Scientist: The surface in question is a patch of helices and loops, mixing charged and hydrophobic side chains, on an Lrp/AsnC ligand binding domain-containing protein from an unclassified Roseovarius.

The target sequence is: MRPVFINIRCKPGTSYKVAEEIALREIHSELYSTSGPFDLLLKLYVPEGEDIGKFINDQLLDISGIERTETTLTFKAF

The starting nanobody is: QVQLVESGGGLVQAEGSLRLSCLVSGDGLRKGAVGWYRQAPGKQREFVARISTKGITGYADSVRGRFTISKDNSKKTLYLQMGSLQPEDTAVYYCRLYGLGPYWGQGTQVTVSS

The predicted pose of the binder on its target:
């Protein structure tokens, strides 16, 4: 099982609320606020056999405050 | 490996009340946040309410003050108490377990007549 990393851009003033909801859903392995073009970096694991895109969208379903996400897949751990 | 089974749906008049139940197999209710979603015909599935493993609740704005989410770990059951029901609340209601996978129940129909 490989982790995926999701950069999350939030509407102004909403990043802490978005982070709180993600934490209360208890879906993250790690979650950080970040500098740059995104506000949060989310690490989670996708179960074997799941459609990665559908799984991520489903885990974040209907969280108010998310403007966009960018997902980075991983292939090999060193 | 986790199964979720909803019950308690039905036909109810506007301003009425209904309580939905969701039986969660195994340790799912103890190990994960759980919630309710709903889907009206021709619309996307939408969030209704969620309760964390520590009992912290959250609600969609459209149901806040009218619906109450709760759970009973000893009975392995998630509840949604729905009050002041309106025709706009008509939908199939699904329970959901977060985290371990996208576990969803089969849904239970709630129909609110005017």

Colleague: Every structure and outcome here is computed, and none has been tested experimentally. Numbering runs sequentially along each chain, without an antibody scheme.

Scientist: What does S52D do, in the binder's CDR2 loop?

Colleague: The starting design has no reliable placement on the target, so Ser52's contacts are unknown. Predicted binding is weaker. This candidate cannot be placed either, leaving no contacts to explain why.

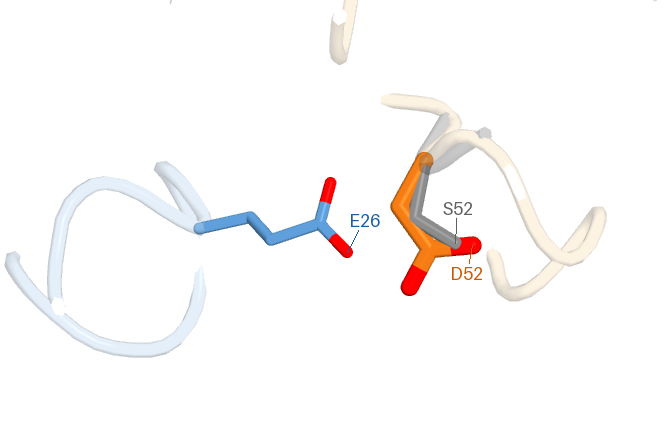
S52D near target Glu26, with the old side chain overlaid in gray, the new in orange and the target in blue. Each close-up shows one of several predicted models, with close polar atoms joined by dashes; the text follows the consensus of the predictions, so the two can differ.

Scientist: What about R50Y in CDR2, with Y98F and G101L in CDR3?

Colleague: Again the original contacts are unknown, and predicted binding weakens. The placement stays uncertain, so the starting design remains the incumbent, our best so far.

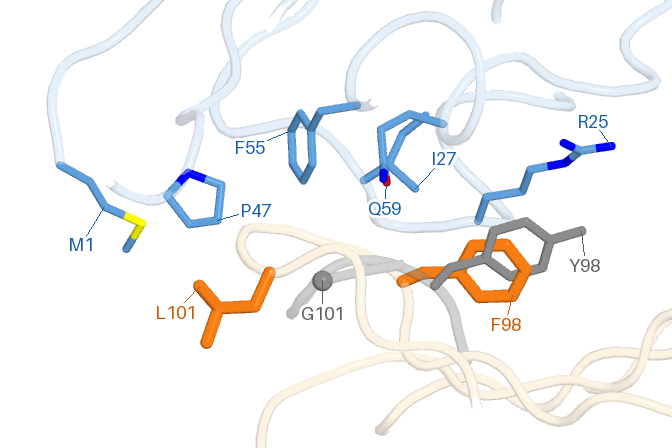
Y98F and G101L with target Arg25, Ile27, Phe55 and Gln59.

Scientist: And G28A, in CDR1?

Colleague: Gly28 has no known partners. Predicted binding is stronger, making this the incumbent. The binder now has a defined placement, yet Ala28 makes no consistent target contact. Alanine is less flexible than glycine and may steady the loop.

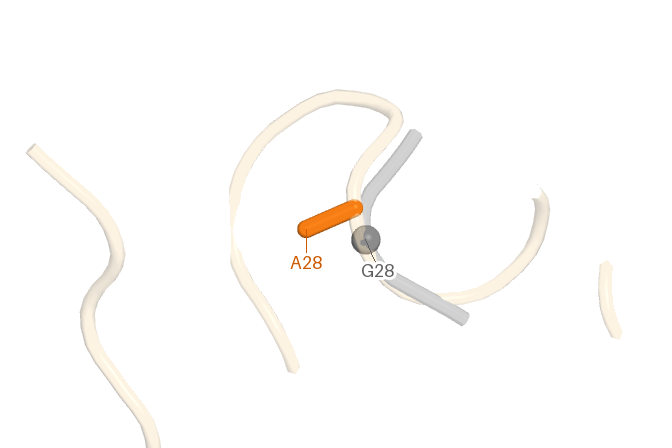
G28A, with no target residue near enough to draw.

Scientist: Suppose we add G32Q, R50K and S52D?

Colleague: Binder Gly32, in CDR1, grazes target Glu26. Binder Arg50 forms a salt bridge with target Glu21 and, like Ser52, rests against target Leu24. Predicted binding is far weaker, with no reliable placement. Lysine may not reproduce arginine's reach, and aspartate may repel nearby glutamates.

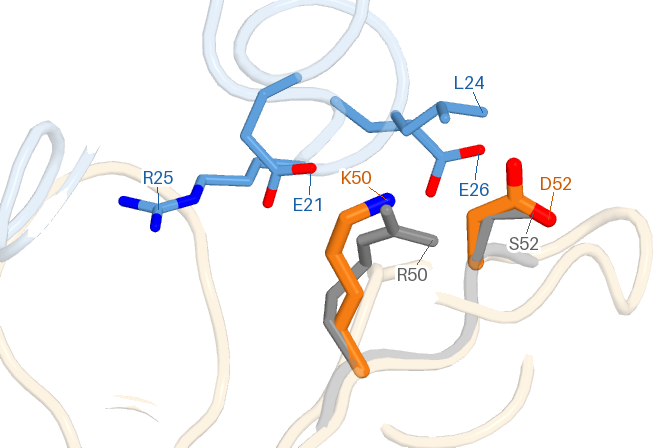
R50K and S52D overlaid near target Glu21, Leu24 and Glu26.

Scientist: How about T53S and K54R in CDR2, with L100R in CDR3?

Colleague: Binder Thr53 lies against target Glu26 and hydrogen-bonds to it, including through backbone, while Lys54 brushes it. Binder Leu100 skims target Met1, Pro47, Phe55 and Gln59. Predicted binding is much stronger, and all three substitutions carry forward.

Ser53 keeps the hydrogen bonds without the packing, and both arginines make only light contact. Binder Arg96 loses a hydrogen bond to target Gln59, and binder Pro102 stops packing against target Phe55 and Asp58. These contacts don't explain the gain, though added positive charge may suit this acidic patch.

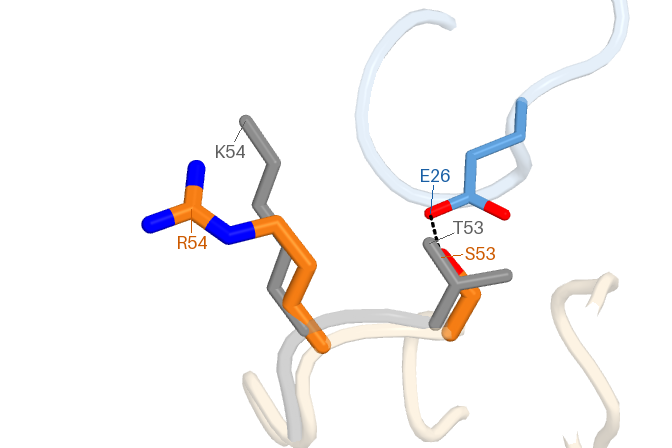
T53S and K54R beside target Glu26.

Scientist: What happens with Y98L, G101F and P102K?

Colleague: Binder Tyr98 lies against target Arg25 and Ile27, Gly101 grazes target Phe55 and Gln59, and Pro102 meets target Glu50. This candidate is predicted to bind far more weakly.

Lys102 gains a salt bridge to target Glu50, but Leu98 loses target Ile27. In the binder's framework, Tyr37 loses hydrogen bonds to target Arg25 and Leu61, and Trp104 leaves that leucine. Those losses probably outweigh the bridge and some new packing elsewhere.

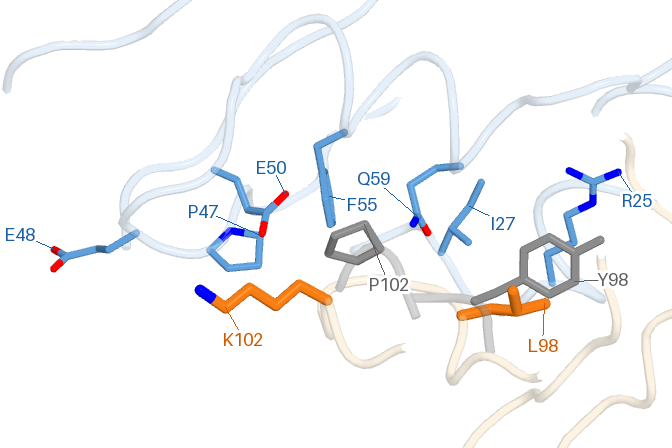
P102K and Y98L with target Arg25, Ile27, Pro47 and Glu50.

Scientist: And R50G, S53G and Y98E?

Colleague: The old residues hold target Glu21 and Leu24, Glu26, and Arg25 and Ile27, respectively. Predicted binding weakens sharply, and the placement becomes uncertain, plausibly because three contacting side chains go at once.

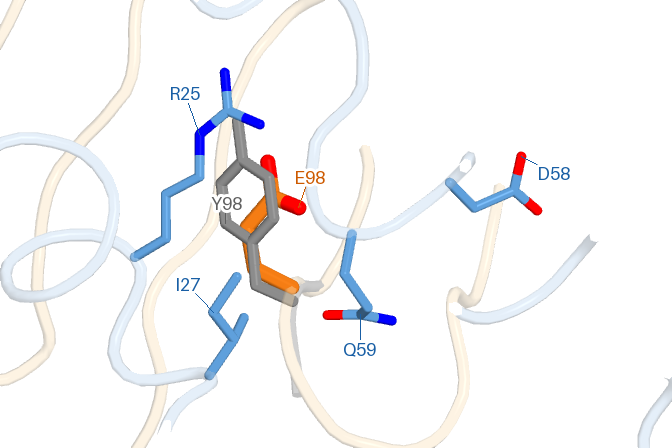
Y98E overlaid near target Arg25, Ile27, Asp58 and Gln59.

Scientist: What of A33W, I56F and Y98Q?

Colleague: Ala33, in CDR1, nestles against target Arg25 and Glu26, with a backbone hydrogen bond to the latter. Ile56, in CDR2, meets target Leu24, and Tyr98 covers target Arg25 and Ile27. Predicted binding is much weaker, without a dependable pose. Tryptophan may be too large for alanine's space, though its effect isn't isolated.

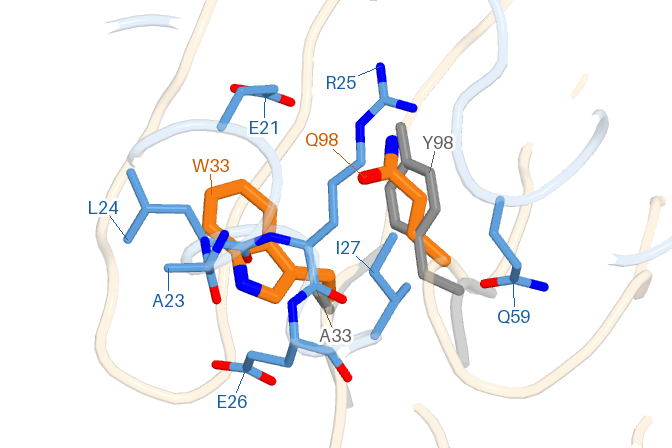
A33W and Y98Q overlaid near target Arg25, Glu26 and Ile27.

Scientist: How do S52D, S53R and R54Y fare?

Colleague: Binder Ser52 touches target Leu24, while Ser53 hydrogen-bonds to target Glu26 and Arg54 brushes it. Far weaker binding is predicted, with no settled placement. Larger side chains could crowd this turn, and aspartate again brings negative charge near a glutamate.

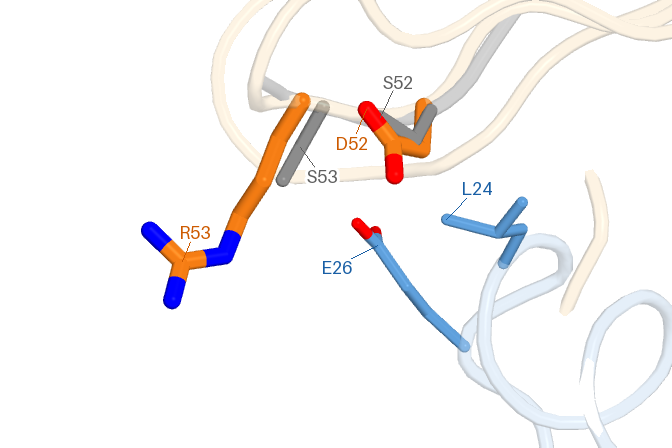
S52D and S53R overlaid near target Leu24 and Glu26.

Scientist: And G32S, R96I and G99L?

Colleague: Binder Gly32 grazes target Glu26. In CDR3, Arg96 hydrogen-bonds to the backbone of target Asp58, and Gly99 has a backbone hydrogen bond with target Gln59. Predicted binding is much weaker and the pose unreliable. Either glycine may provide room or a backbone shape that its replacement cannot.

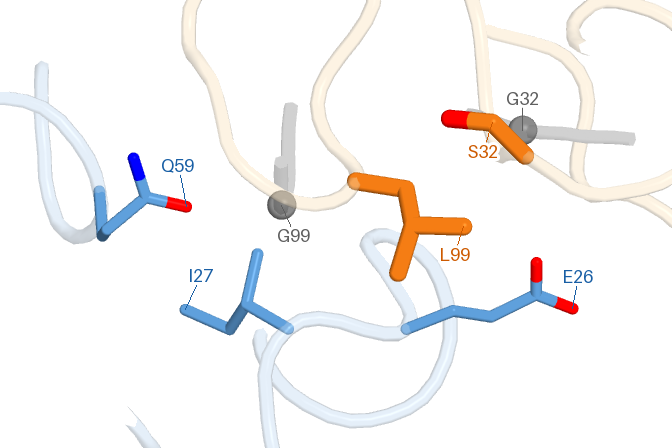
G99L and G32S with target Glu26, Ile27 and Gln59.

Scientist: What about G32R, R50K and Y98R?

Colleague: Binder Gly32 sits by target Glu26, Arg50 engages target Glu21 and Leu24, and Tyr98 covers target Arg25 and Ile27. Predicted binding weakens greatly, with no clear placement. Positive charge apparently doesn't help everywhere, and Arg98 might repel target Arg25.

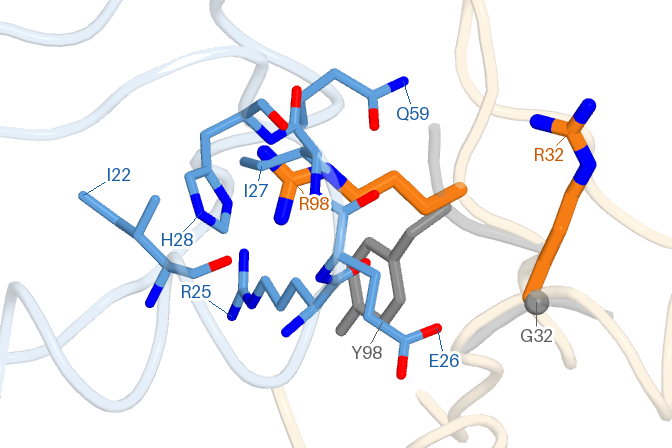
Y98R and G32R overlaid near target Arg25, Glu26 and Ile27.

Scientist: What does S52T do alone?

Colleague: Binder Ser52 rests against target Leu24. With threonine, predicted binding is far weaker and the pose uncertain. Only a methyl group is added, suggesting a tight space, which would also disfavor aspartate.

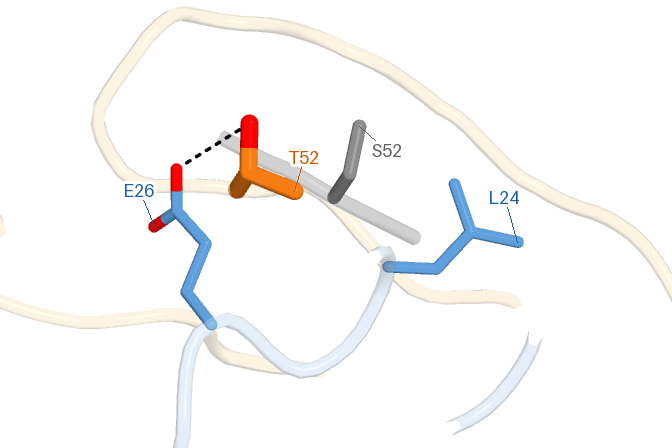
S52T beside target Leu24 and Glu26.

Scientist: And R50H, G99R and P102L?

Colleague: Binder Arg50 holds target Glu21 and Leu24, Gly99 bonds to target Gln59, and Pro102 meets target Glu50. The candidate has much weaker predicted binding and cannot be placed reliably. Histidine, shorter and mostly neutral, probably cannot keep the salt bridge, though the other substitutions may contribute.

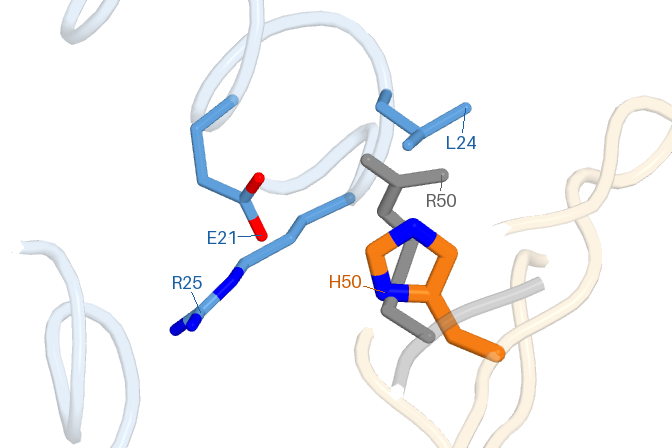
R50H with target Glu21, Leu24 and Arg25.

Scientist: How about S52V, S53N and Y98R?

Colleague: The serines contact target Leu24 and Glu26, and the tyrosine target Arg25 and Ile27. Predicted binding comes out far weaker, with no trustworthy pose. Valine branches like threonine and may crowd the same space, while the aromatic ring is lost again.

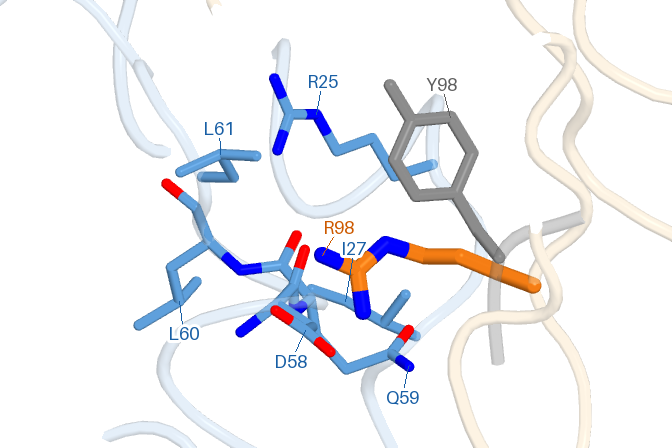
Y98R overlaid near target Arg25, Ile27 and Gln59.

Scientist: What about R96I by itself?

Colleague: Binder Arg96 bonds to the backbone of target Asp58. Predicted binding is essentially unchanged, so the incumbent stays. Ile96 only grazes that aspartate, while binder Pro102 trades target Glu50 for Phe55, Asp58 and Gln59, perhaps compensating. This points to G32S or G99L in the earlier candidate containing R96I.

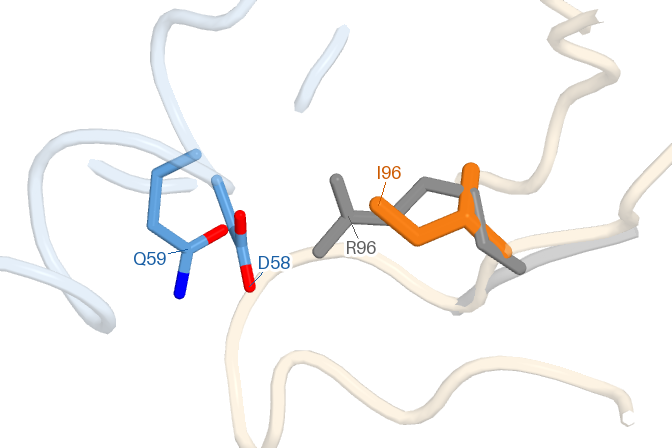
R96I beside target Asp58 and Gln59.

Scientist: And S53H, R54E and P102L?

Colleague: Binder Ser53 bonds to target Glu26, Arg54 brushes it, and Pro102 meets target Glu50. Predicted binding strengthens, and this becomes the incumbent.

His53 keeps the hydrogen bonds and adds packing against target Glu26, which Glu54 only skims. Leu102 spreads across target Glu50, Lys54, Phe55 and Asp58. That aspartate gains a salt bridge from binder Arg96 and a hydrogen bond from binder Trp104. Binder Gly101 gains a backbone hydrogen bond to target Gln59, though Ser52 no longer packs against target Leu24. Leucine may seat CDR3 better, but three substitutions arrive together.

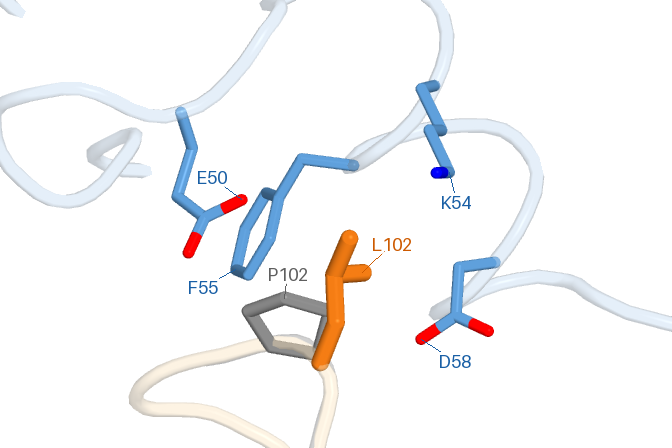
P102L with target Glu50, Lys54, Phe55 and Asp58.

Scientist: What happens with L102P, restoring proline?

Colleague: Leu102 has the broad contact just described. Without it, predicted binding is far weaker. Proline only brushes target Glu50, Phe55 and Asp58, and the new bonds from binder Arg96, Gly101 and Trp104 disappear. This isolates leucine's contribution, which probably includes positioning its neighbors.

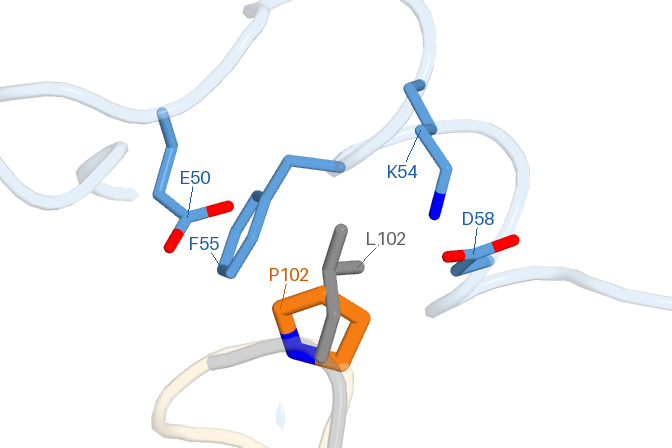
L102P with target Glu50, Lys54, Phe55 and Asp58.

Scientist: And R50F, Y98I and L102I?

Colleague: Binder Arg50 engages target Glu21 and Leu24, Tyr98 covers target Arg25 and Ile27, and Leu102 fills the patch around target Phe55. Predicted binding is much weaker, leaving no reliable placement. Losing the salt bridge and tyrosine could account for that, so isoleucine at 102 cannot be judged separately.

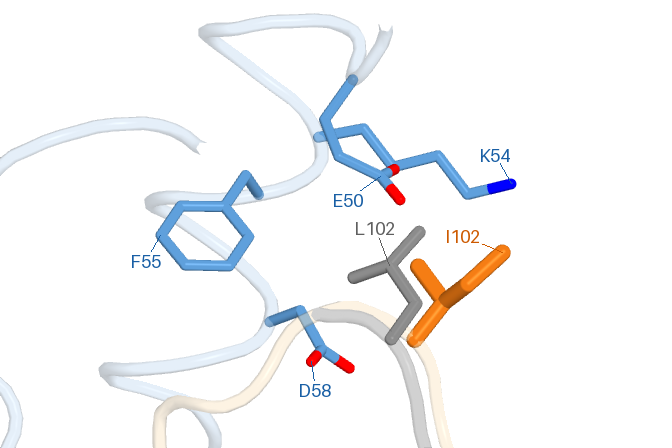
L102I overlaid near target Glu50, Lys54, Phe55 and Asp58.

Scientist: Which design is best overall?

Colleague: The incumbent, carrying G28A, T53H, K54E, L100R and P102L relative to the start. Its predicted binding is far stronger than the starting design's, and its interface is modelled with confidence.

Its sequence is: QVQLVESGGGLVQAEGSLRLSCLVSGDALRKGAVGWYRQAPGKQREFVARISHEGITGYADSVRGRFTISKDNSKKTLYLQMGSLQPEDTAVYYCRLYGRGLYWGQGTQVTVSS

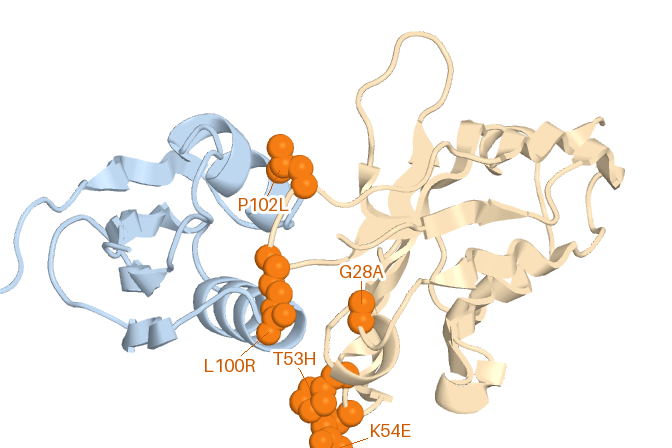
The final complex, with the target pale blue, the binder pale orange and the changed side chains as orange spheres.

Scientist: So what does this target want from a binder?

Colleague: On one side, the predictions favor binder Arg50 pairing with target Glu21 and, alongside Ile56, covering target Leu24. They favor small Ala33 and a hydrogen-bonding residue at binder position 53 against target Glu26, and Tyr98 over target Arg25 and Ile27. Of these, none is substituted alone, so their individual importance is inferred.

On the other side, they favor Leu102 against the target helix bearing Phe55, with binder Arg96 and Trp104 engaging target Asp58, and Gly99 and Gly101 bonding to target Gln59. Framework Tyr37 and Phe47 hold target Leu61 and Asp62, respectively, and binder Ala28 seems to help indirectly.

The predictions argue against enlarging binder Ser52 or returning proline to position 102 and, less certainly, against replacing Gly32, Gly99, Arg50 or Tyr98.